# Supplementary Note: Sequence Variants of an 81-Residue Minibinder to HxlR

The target is the bacterial HTH-type transcriptional activator HxlR, which may be shown here as a single domain.

Target sequence: MECKEVDSRPFSYTMSLIDGKWKMHILFWLWRRDVLRYNELKRSLDGVTHKMLSNQLKELEQDRLIIRNEYPQIPPKVEYSLSEKGKSLMPVLHEICHWGKKHIDEEF

Starting binder sequence: HRAIDRIQVESEQEAYELLEAVLEALARELGLSQDVVDDMMGVYAAADGSMTLAEALELFQEYLGIDDDTFDRVVERVMNQ

Here is the predicted structure of the unmutated complex.
Amino acid sequence: MECKEVDSRPFSYTMSLIDGKWKMHILFWLWRRDVLRYNELKRSLDGVTHKMLSNQLKELEQDRLIIRNEYPQIPPKVEYSLSEKGKSLMPVLHEICHWGKKHIDEEF
Amino acid sequence: HRAIDRIQVESEQEAYELLEAVLEALARELGLSQDVVDDMMGVYAAADGSMTLAEALELFQEYLGIDDDTFDRVVERVMNQ
């Protein structure tokens, strides 16, 4: 059953997980770099505030798309990575990137 | 007694801004790298509200090994800007 023809619930579900100004960008960077510290993400996301980044990361973690790893050291090290569910979304992100690459070149 | 104990912020955004300003001021005075500031901001963010700003500053003072006089002077300077 194709998503576009019969049932919008799968699309709406997926949008509920990734809808947000920074969520797809966070997933993209974690896909590229495997593991990132909080401020490495912040530096990669031009213009994001600490409050917005923290909230977006919390939501992605609650939706089980990313994993927060805390290491018992002083000071504690906090890192983020894709979960298995988050990794399974990467073919979709790959197609988004591919489409963008094609059209960005056409506009130059 | 401590400047940390007098901290009052009205929002989460203000807490992040004050913390970052203090850490950056400390980094400039003590020659610490931006990586140190970035790591401490990440620790505060990961606490997700379970740590007050005052608790975070006290913890970070301890992590960085900064004496009370230096730390309080920097905190007061930032708070009065």

All structures here are modelled, and every gain, loss or null effect reported is a computational estimate, not a measurement.

## A46I and D48L

The first design changes two binder residues near the end of helix 2. Ala46 makes a backbone hydrogen bond to target Arg68 and sits against target Val78. Asp48, in the loop that follows, forms a salt bridge with target Lys58. The A46I, D48L mutant is predicted to bind the target less avidly than the running best, here the starting design, which therefore stands. The model gives no reliable placement for the pair, so new contacts cannot be read. Leucine carries no charge to pair with Lys58, which may contribute, but the two swaps are not separated.

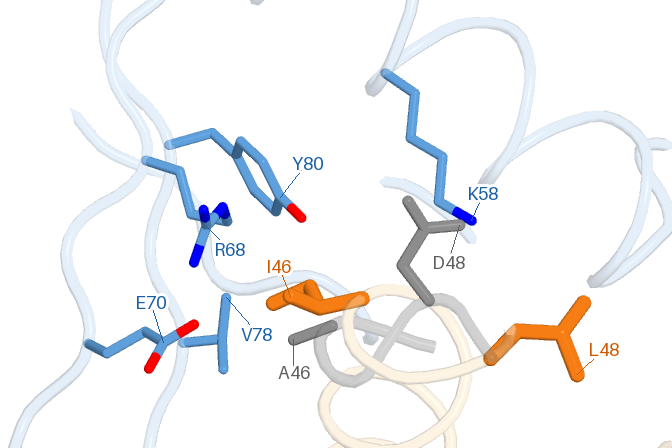
Close-up of A46I and D48L, with the old side chains in gray, the new ones in orange and target residues Lys58, Arg68 and Val78 among those in blue. In every panel, a dashed line is a polar contact in that particular model; the text goes by what most predictions agree on, which may be fewer bonds.

## E12Q and M40F

Glu12, on binder helix 1, lies at the edge of target Lys51 and Asn55 with little real contact. Met40, on helix 2, rests against target Pro75. The entry for E12Q with M40F lists its predicted effect on binding as null, and neither swap is kept. Gln12 stays as peripheral as Glu12 was, and Phe40 holds no lasting contact with the target. Binder Asp39 gains a hydrogen bond to target Asn39, while Ala45 loses its contact with target Tyr38. These small exchanges plausibly cancel.

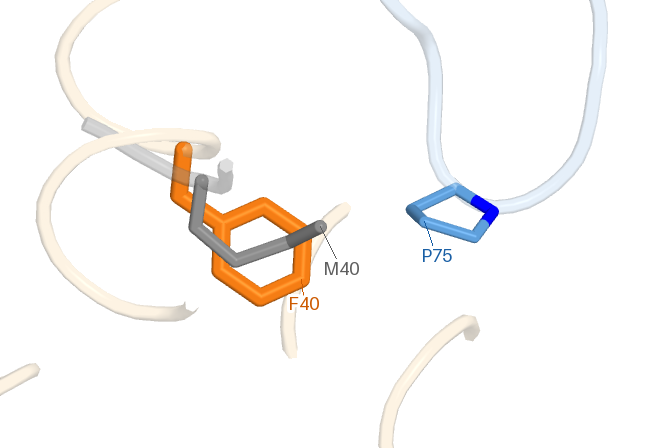
Close-up of M40F beside target Pro75.

## D35L

Asp35 sits on binder helix 2, only loosely near target Arg43. For D35L, the predicted affinity flag reads flat, and the running best is retained. Leu35 lies against target Arg37. Elsewhere, binder Tyr16 exchanges its hydrogen bond to target Ser54 for contact with target Tyr38, and Glu20 forms a hydrogen bond to target Asn39. The likely reading is that the acid contributes little here in this pose, so its loss is offset.

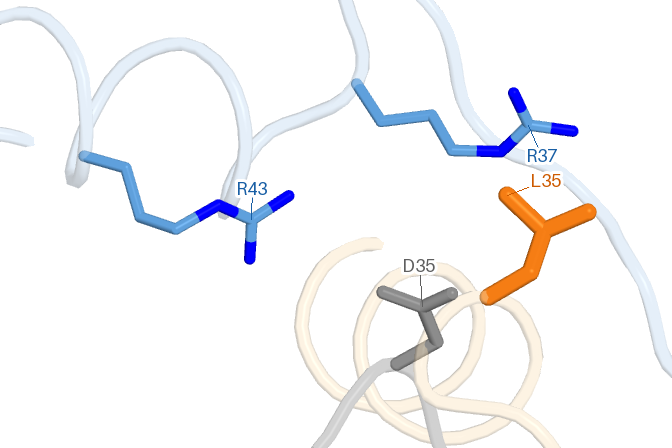
Close-up of D35L, with target Arg37 and Arg43.

## G42T

Gly42, on binder helix 2, has no side chain and comes only marginally close to target Tyr38. Should G42T be made, recognition of the target is predicted to deteriorate greatly, so glycine stays. No dependable pose is returned for Thr42. Threonine is bulkier, and one inference is that this part of the helix has no room for a side chain.

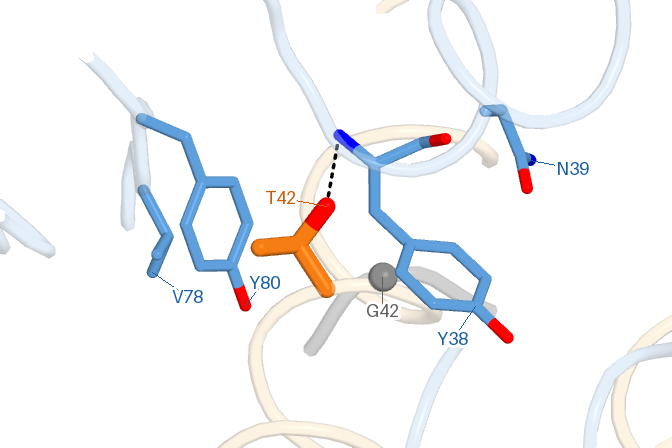
Close-up of G42T, with target Tyr38, Asn39, Val78 and Tyr80.

## Y16R and M41L

Tyr16, on binder helix 1, lies across target His50, Lys51 and Ser54, with a hydrogen bond to Ser54. Met41, on helix 2, also contacts His50. Judged against the running best, Y16R with M41L confers strongly diminished predicted binding, and both swaps are dropped. The modelled complex is too uncertain to give new contacts. Arg16 would place a positive charge near Lys51, a probable source of repulsion, though M41L may share the blame.

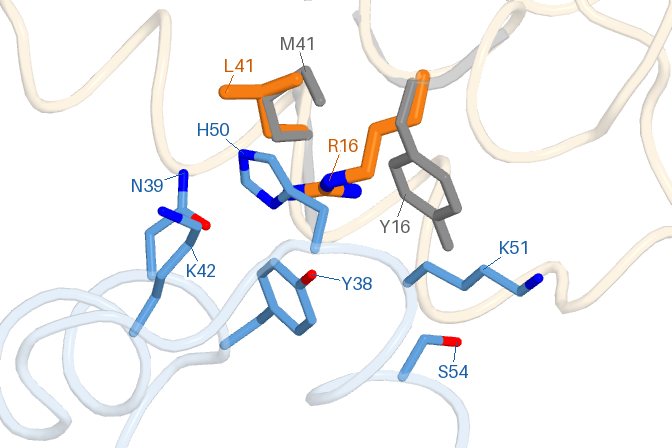
Close-up of Y16R and M41L, laid onto the earlier design's pose, with target His50, Lys51 and Ser54 among the residues drawn.

## Y16N and E20Y

This design again changes Tyr16, with its contacts to His50, Lys51 and Ser54, and adds Glu20, one helical turn along, which hydrogen-bonds to target His50. The Y16N, E20Y mutant is expected to bind the target far less avidly than the running best, which is unchanged. Again the interface cannot be placed with confidence. Asn16 is smaller and lacks the aromatic ring, which may leave His50 and Lys51 poorly covered. The share owed to E20Y is unknown.

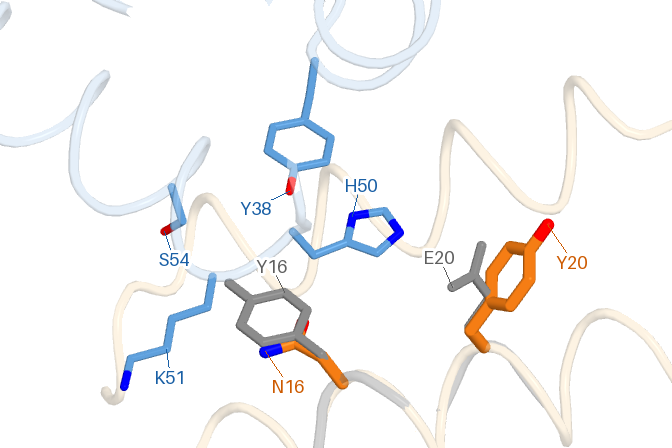
Close-up of Y16N and E20Y, laid onto the earlier design's pose, with target Tyr38, His50, Lys51 and Ser54.

## D35N, D38N and Y63I

Two of these swaps neutralize acids on binder helix 2: Asp35, loosely near target Arg43, and Asp38, which forms a salt bridge with Arg43 and a hydrogen bond to target Asn39. The third alters Tyr63, on helix 3, which covers target Pro75 and Pro76. The entry for D35N, D38N and Y63I lists its predicted effect on binding as strongly unfavorable, and none is adopted. The new side chains have no trustworthy positions. Losing negative charge opposite Arg43 and an aromatic ring over the prolines could both matter; the design cannot apportion the loss.

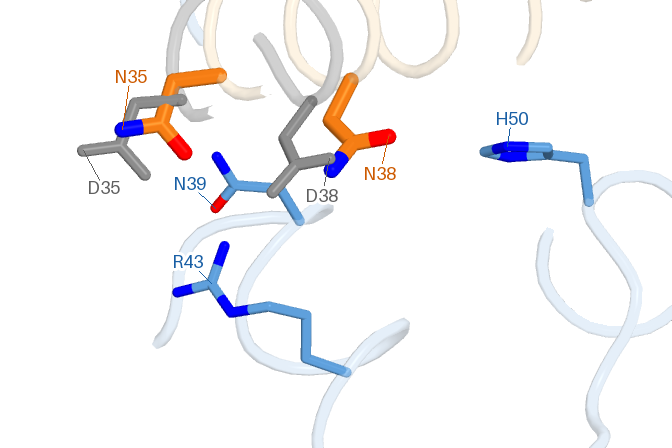
Close-up of D38N and D35N, with target Asn39, Arg43 and His50.

## Q13K, D39S and A45K

Gln13, on binder helix 1, contacts target Lys51. On helix 2, Asp39 forms a salt bridge with target Arg37, and Ala45 sits against target Tyr38. For Q13K, D39S and A45K together, the predicted affinity flag points sharply down, leaving the running best in place. No clear pose emerges. Lys13 would bring like charge toward Lys51, and Ser39 cannot form the salt bridge to Arg37. Either could weaken the complex, and A45K remains untested alone.

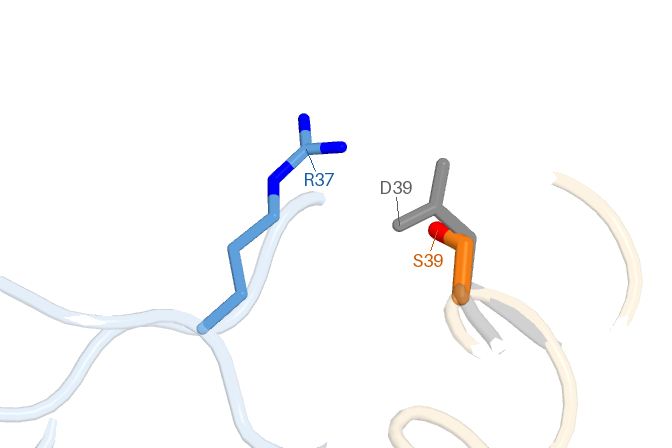
Close-up of D39S, laid onto the earlier design's pose, with target Arg37.

## Y16L and Y63W

Both tyrosines now change together: Tyr16, against His50, Lys51 and Ser54, and Tyr63, against Pro75 and Pro76. Should Y16L and Y63W be made, recognition of the target is predicted to improve, and both enter the running best. Leu16 keeps only His50, whereas Trp63 retains both prolines and adds target Ile74. Glu12 gains a hydrogen bond to Ser54, Gln13 reaches His50, and Glu20 hydrogen-bonds to Asn39; Ala46 loses its backbone bond to Arg68 and its contact with Val78. Tryptophan's larger aromatic surface is a plausible source of the gain, but the pair is not resolved.

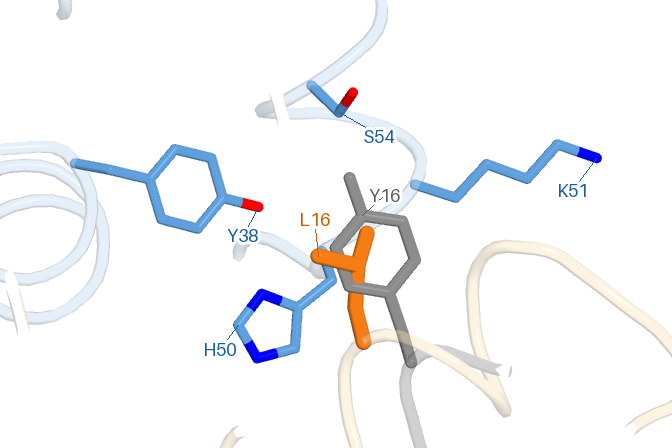
Close-up of Y16L, with target Tyr38, His50, Lys51 and Ser54.

## D38Y and A46F

In the updated design, Asp38 touches target Arg37 and Asn39 and forms a salt bridge with Arg43, but also lies near the like-charged target Glu40. Ala46 contacts target Arg68. Judged against the running best, D38Y with A46F confers improved predicted binding, and both are carried forward. The pose shifts. Tyr38 of the binder spans Asn39, Lys42, Arg43 and His50, while Phe46 contacts Lys58 and Arg68 and makes a backbone hydrogen bond to Lys58. Glu12 now pairs with Lys51, and Gln13 loses His50. Larger aromatic side chains probably cover more of the target, though their separate effects are unknown.

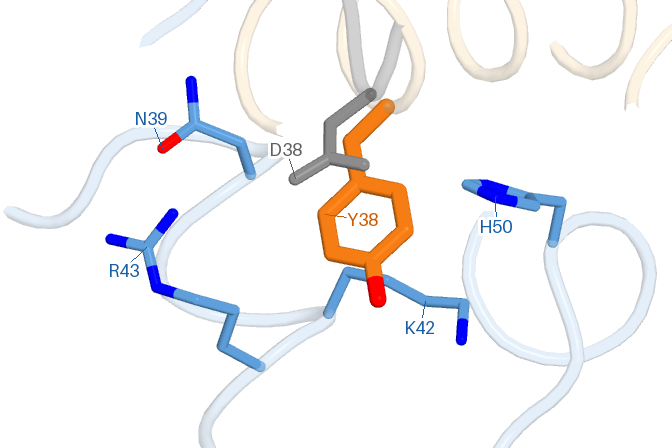
Close-up of D38Y, the old binder laid onto the new pose, with target Asn39, Lys42, Arg43 and His50.

## D39N

Asp39 forms a salt bridge with target Arg37, hydrogen-bonds to target Asn39 and touches Pro75. The D39N mutant is predicted to bind the target far less avidly than the running best, so aspartate remains. The model does not settle on a pose. Asparagine is similar in size but uncharged, which points to the lost charge pairing with Arg37 as the likely cause.

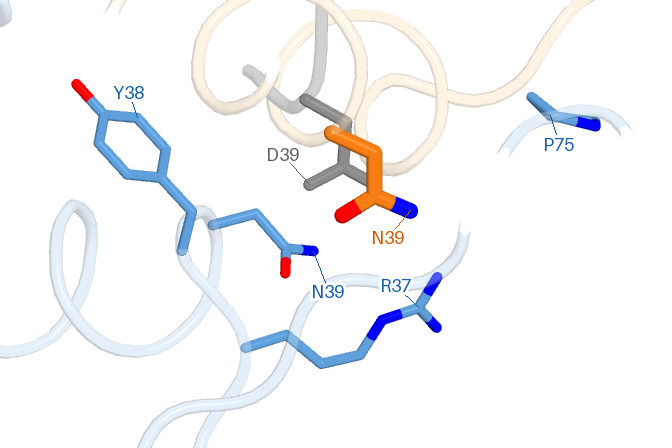
Close-up of D39N, with target Arg37, Tyr38, Asn39 and Pro75.

## L18M, Y38D and D48N

Leu18, on binder helix 1, has no lasting target contact. Tyr38 covers target Asn39, Lys42, Arg43 and His50, and Asp48 forms a salt bridge with Lys58. The entry for L18M, Y38D and D48N lists its predicted effect on binding as strongly unfavorable, and all three are set aside. Asp38 keeps Asn39 and hydrogen-bonds to His50, but loses Lys42 and Arg43. Asn48 is only marginally near Lys58, Met18 remains without contact, and Glu12 loses Lys51 as the pose shifts. The smaller residue at 38 may cost coverage, but the combination leaves the cause open.

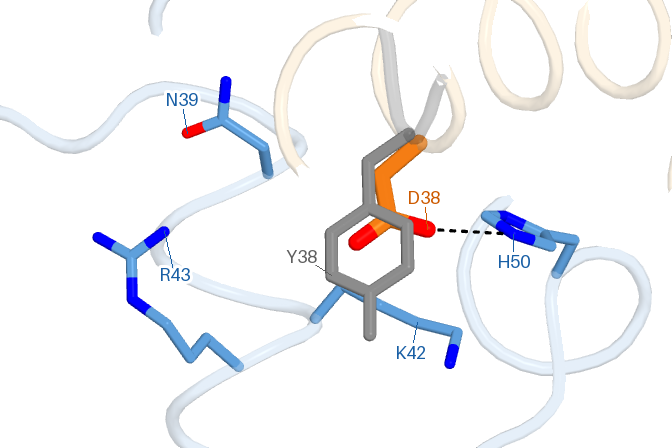
Close-up of Y38D, with target Asn39, Lys42, Arg43 and His50.

## L16F, A45G and D48N

Leu16 now rests on target Lys51, Ala45 on His50, and Asp48 pairs with Lys58. For L16F, A45G and D48N, the predicted affinity flag points up, and all three join the running best. Phe16 contacts both His50 and Lys51, and Gly45 makes a backbone hydrogen bond to Lys58. Asn48 has little contact left with Lys58, Glu12 loses its salt bridge with Lys51, and Phe46 no longer touches Lys58. The broader aromatic side chain at 16 may outweigh these losses, though no swap is isolated.

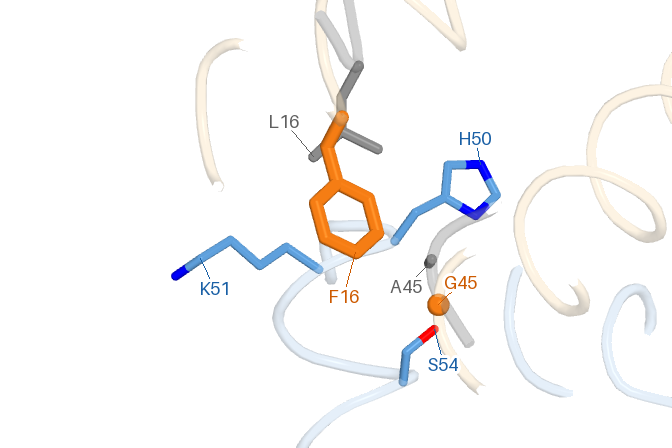
Close-up of A45G and L16F, with target His50, Lys51 and Ser54.

## D39N in the updated design

The same swap is made in the new background, where Asp39 again pairs with target Arg37 and contacts Asn39 and Pro75. Should D39N be made, recognition of the target is predicted to deteriorate, and aspartate is retained. This time the pose is readable: Asn39 of the binder only grazes Arg37 and target Asn39. Asp35 gains a hydrogen bond to target Asn39 and Asn48 contacts Lys58, but Gly45 loses its backbone bond to Lys58. Loss of the charge opposite Arg37 again fits the result.

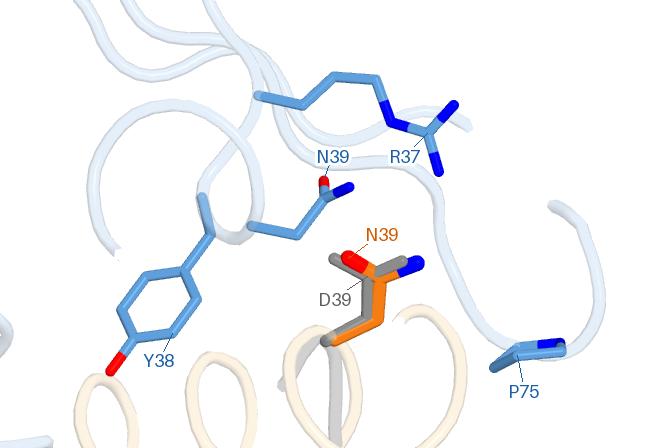
Close-up of D39N in the updated design, with target Arg37, Tyr38, Asn39 and Pro75.

## V43I

Val43, on binder helix 2, sits against target Pro76. Judged against the running best, V43I confers improved predicted binding and is carried forward. Ile43 keeps the same neighbor, and the Asp39 side chain gains a hydrogen bond to the backbone of target Asn39. Isoleucine is slightly larger and equally nonpolar, so fuller contact with the proline is a reasonable inference.

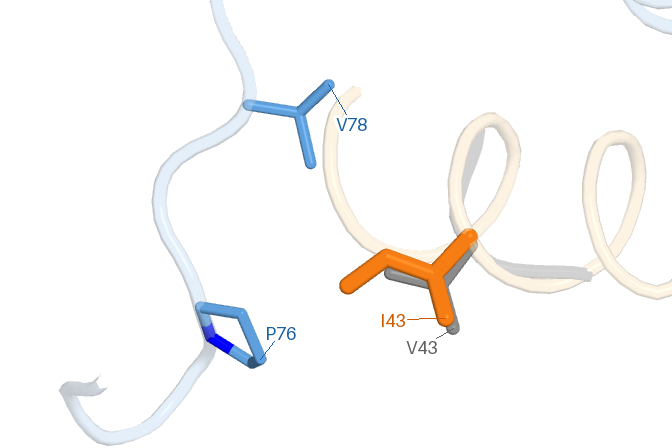
Close-up of V43I, with target Pro76 and Val78.

## F16Y, M41L and I43T

Phe16 covers target His50 and Lys51, Met41 touches His50, and Ile43 rests on Pro76. The F16Y, M41L, I43T mutant is predicted to bind the target far less avidly than the running best, which stands. Tyr16 adds contact with Ser54 and Leu41 keeps His50, but Thr43 gives up Pro76 for a hydrogen bond to Arg68. Asp35 also loses its salt bridge with Arg43. Replacing a nonpolar side chain with a polar one beside proline is a likely contributor, not a proven one.

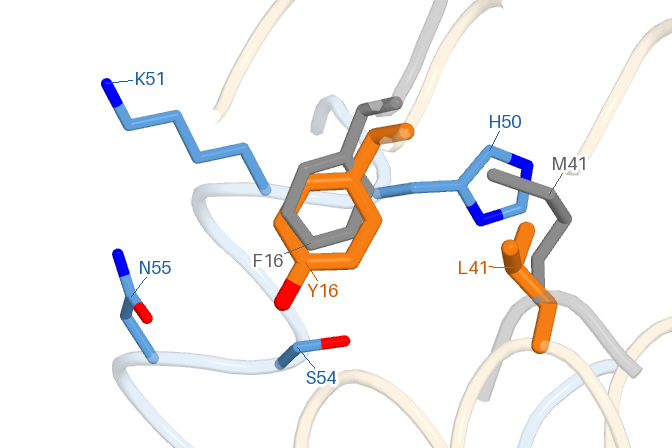
Close-up of F16Y and M41L, with target His50, Lys51, Ser54 and Asn55.

## Q13E and Y38D

Gln13 contacts target Lys51, and Tyr38 covers Asn39, Lys42, Arg43 and His50. The entry for Q13E with Y38D lists its predicted effect on binding as null, and neither is adopted. Glu13 adds a salt bridge with Lys51. Asp38 keeps Asn39, Lys42 and His50, gaining a hydrogen bond to the last, but loses Arg43. Glu20 still touches His50 without its hydrogen bond. The new charge pairing may compensate for the lost aromatic ring.

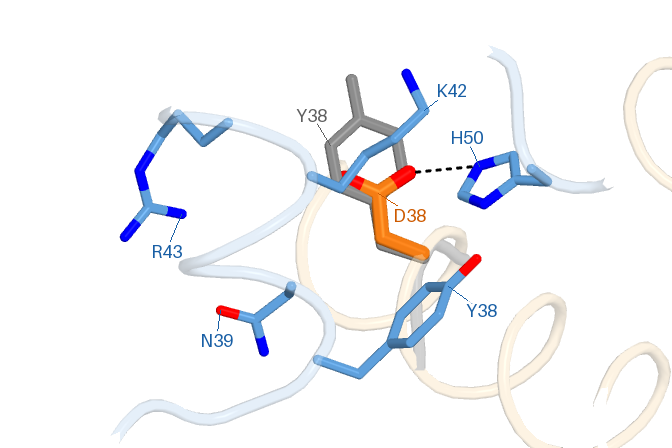
Close-up of Y38D, with target Tyr38, Asn39, Lys42, Arg43 and His50.

## F16Y and G45P

Phe16 again covers His50 and Lys51, while Gly45 makes its backbone hydrogen bond to Lys58. For F16Y with G45P, the predicted affinity flag points sharply down, and the running best is kept. Tyr16 adds Ser54, but Pro45 has no lasting target contact, and Asp39 loses its bond to the backbone of Asn39. Proline is rigid and fits poorly within helices, so a disturbed helix 2 is a plausible cause, although F16Y is not excluded.

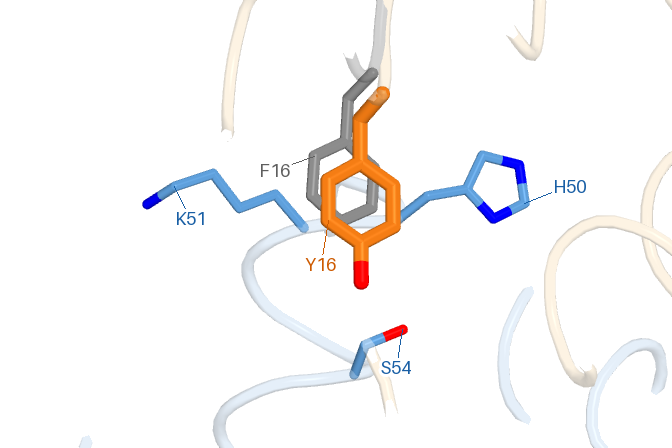
Close-up of F16Y, with target His50, Lys51 and Ser54.

## Final design

The overall best is the design reached with V43I. It differs from the start by Y16F, D38Y, V43I, A45G, A46F, D48N and Y63W, and its predicted binding is far better.

Final binder sequence: HRAIDRIQVESEQEAFELLEAVLEALARELGLSQDVVYDMMGIYGFANGSMTLAEALELFQEWLGIDDDTFDRVVERVMNQ

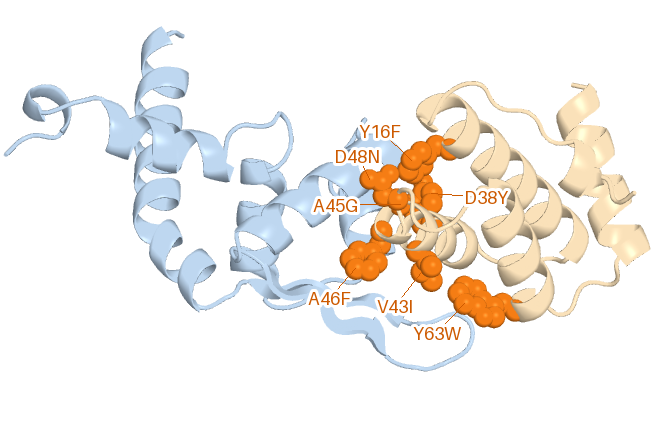
The whole final complex, with the target in pale blue, the binder in pale orange and the side chains that differ from the start as orange spheres.

## What this target wants from a binder

The predictions favor a binder whose helix 2 carries most of the interface, supported by helices 1 and 3. The clearest requirement is an acid at 39, opposite target Arg37: asparagine alone is unfavorable in two backgrounds. Glycine at 42 should stay, since threonine alone is strongly unfavorable. Position 43 favors a nonpolar side chain against Pro76, with isoleucine preferred to valine.

Other preferences rest on combined swaps. Aromatic residues suit position 16, over His50 and Lys51, and position 63, over Ile74, Pro75 and Pro76. Phenylalanine at 16 and tryptophan at 63 belong to the best design, but leucine at 16 also appears in an improved one. Tyrosine at 38 and phenylalanine at 46 arrive together in a gain; aspartate at 38 is tolerated alongside Q13E. Small residues suit position 45, where lysine and proline appear only in weakened designs.

Glu20 is worth keeping for its contact with His50, as is Asp35 for Arg43, although D35L alone is neutral. At 48, asparagine is acceptable in the best design, so the salt bridge to Lys58 does not appear essential. The main things to avoid are added positive charge near Lys51, loss of the acid facing Arg37, and bulk or rigidity where helix 2 runs close to the target.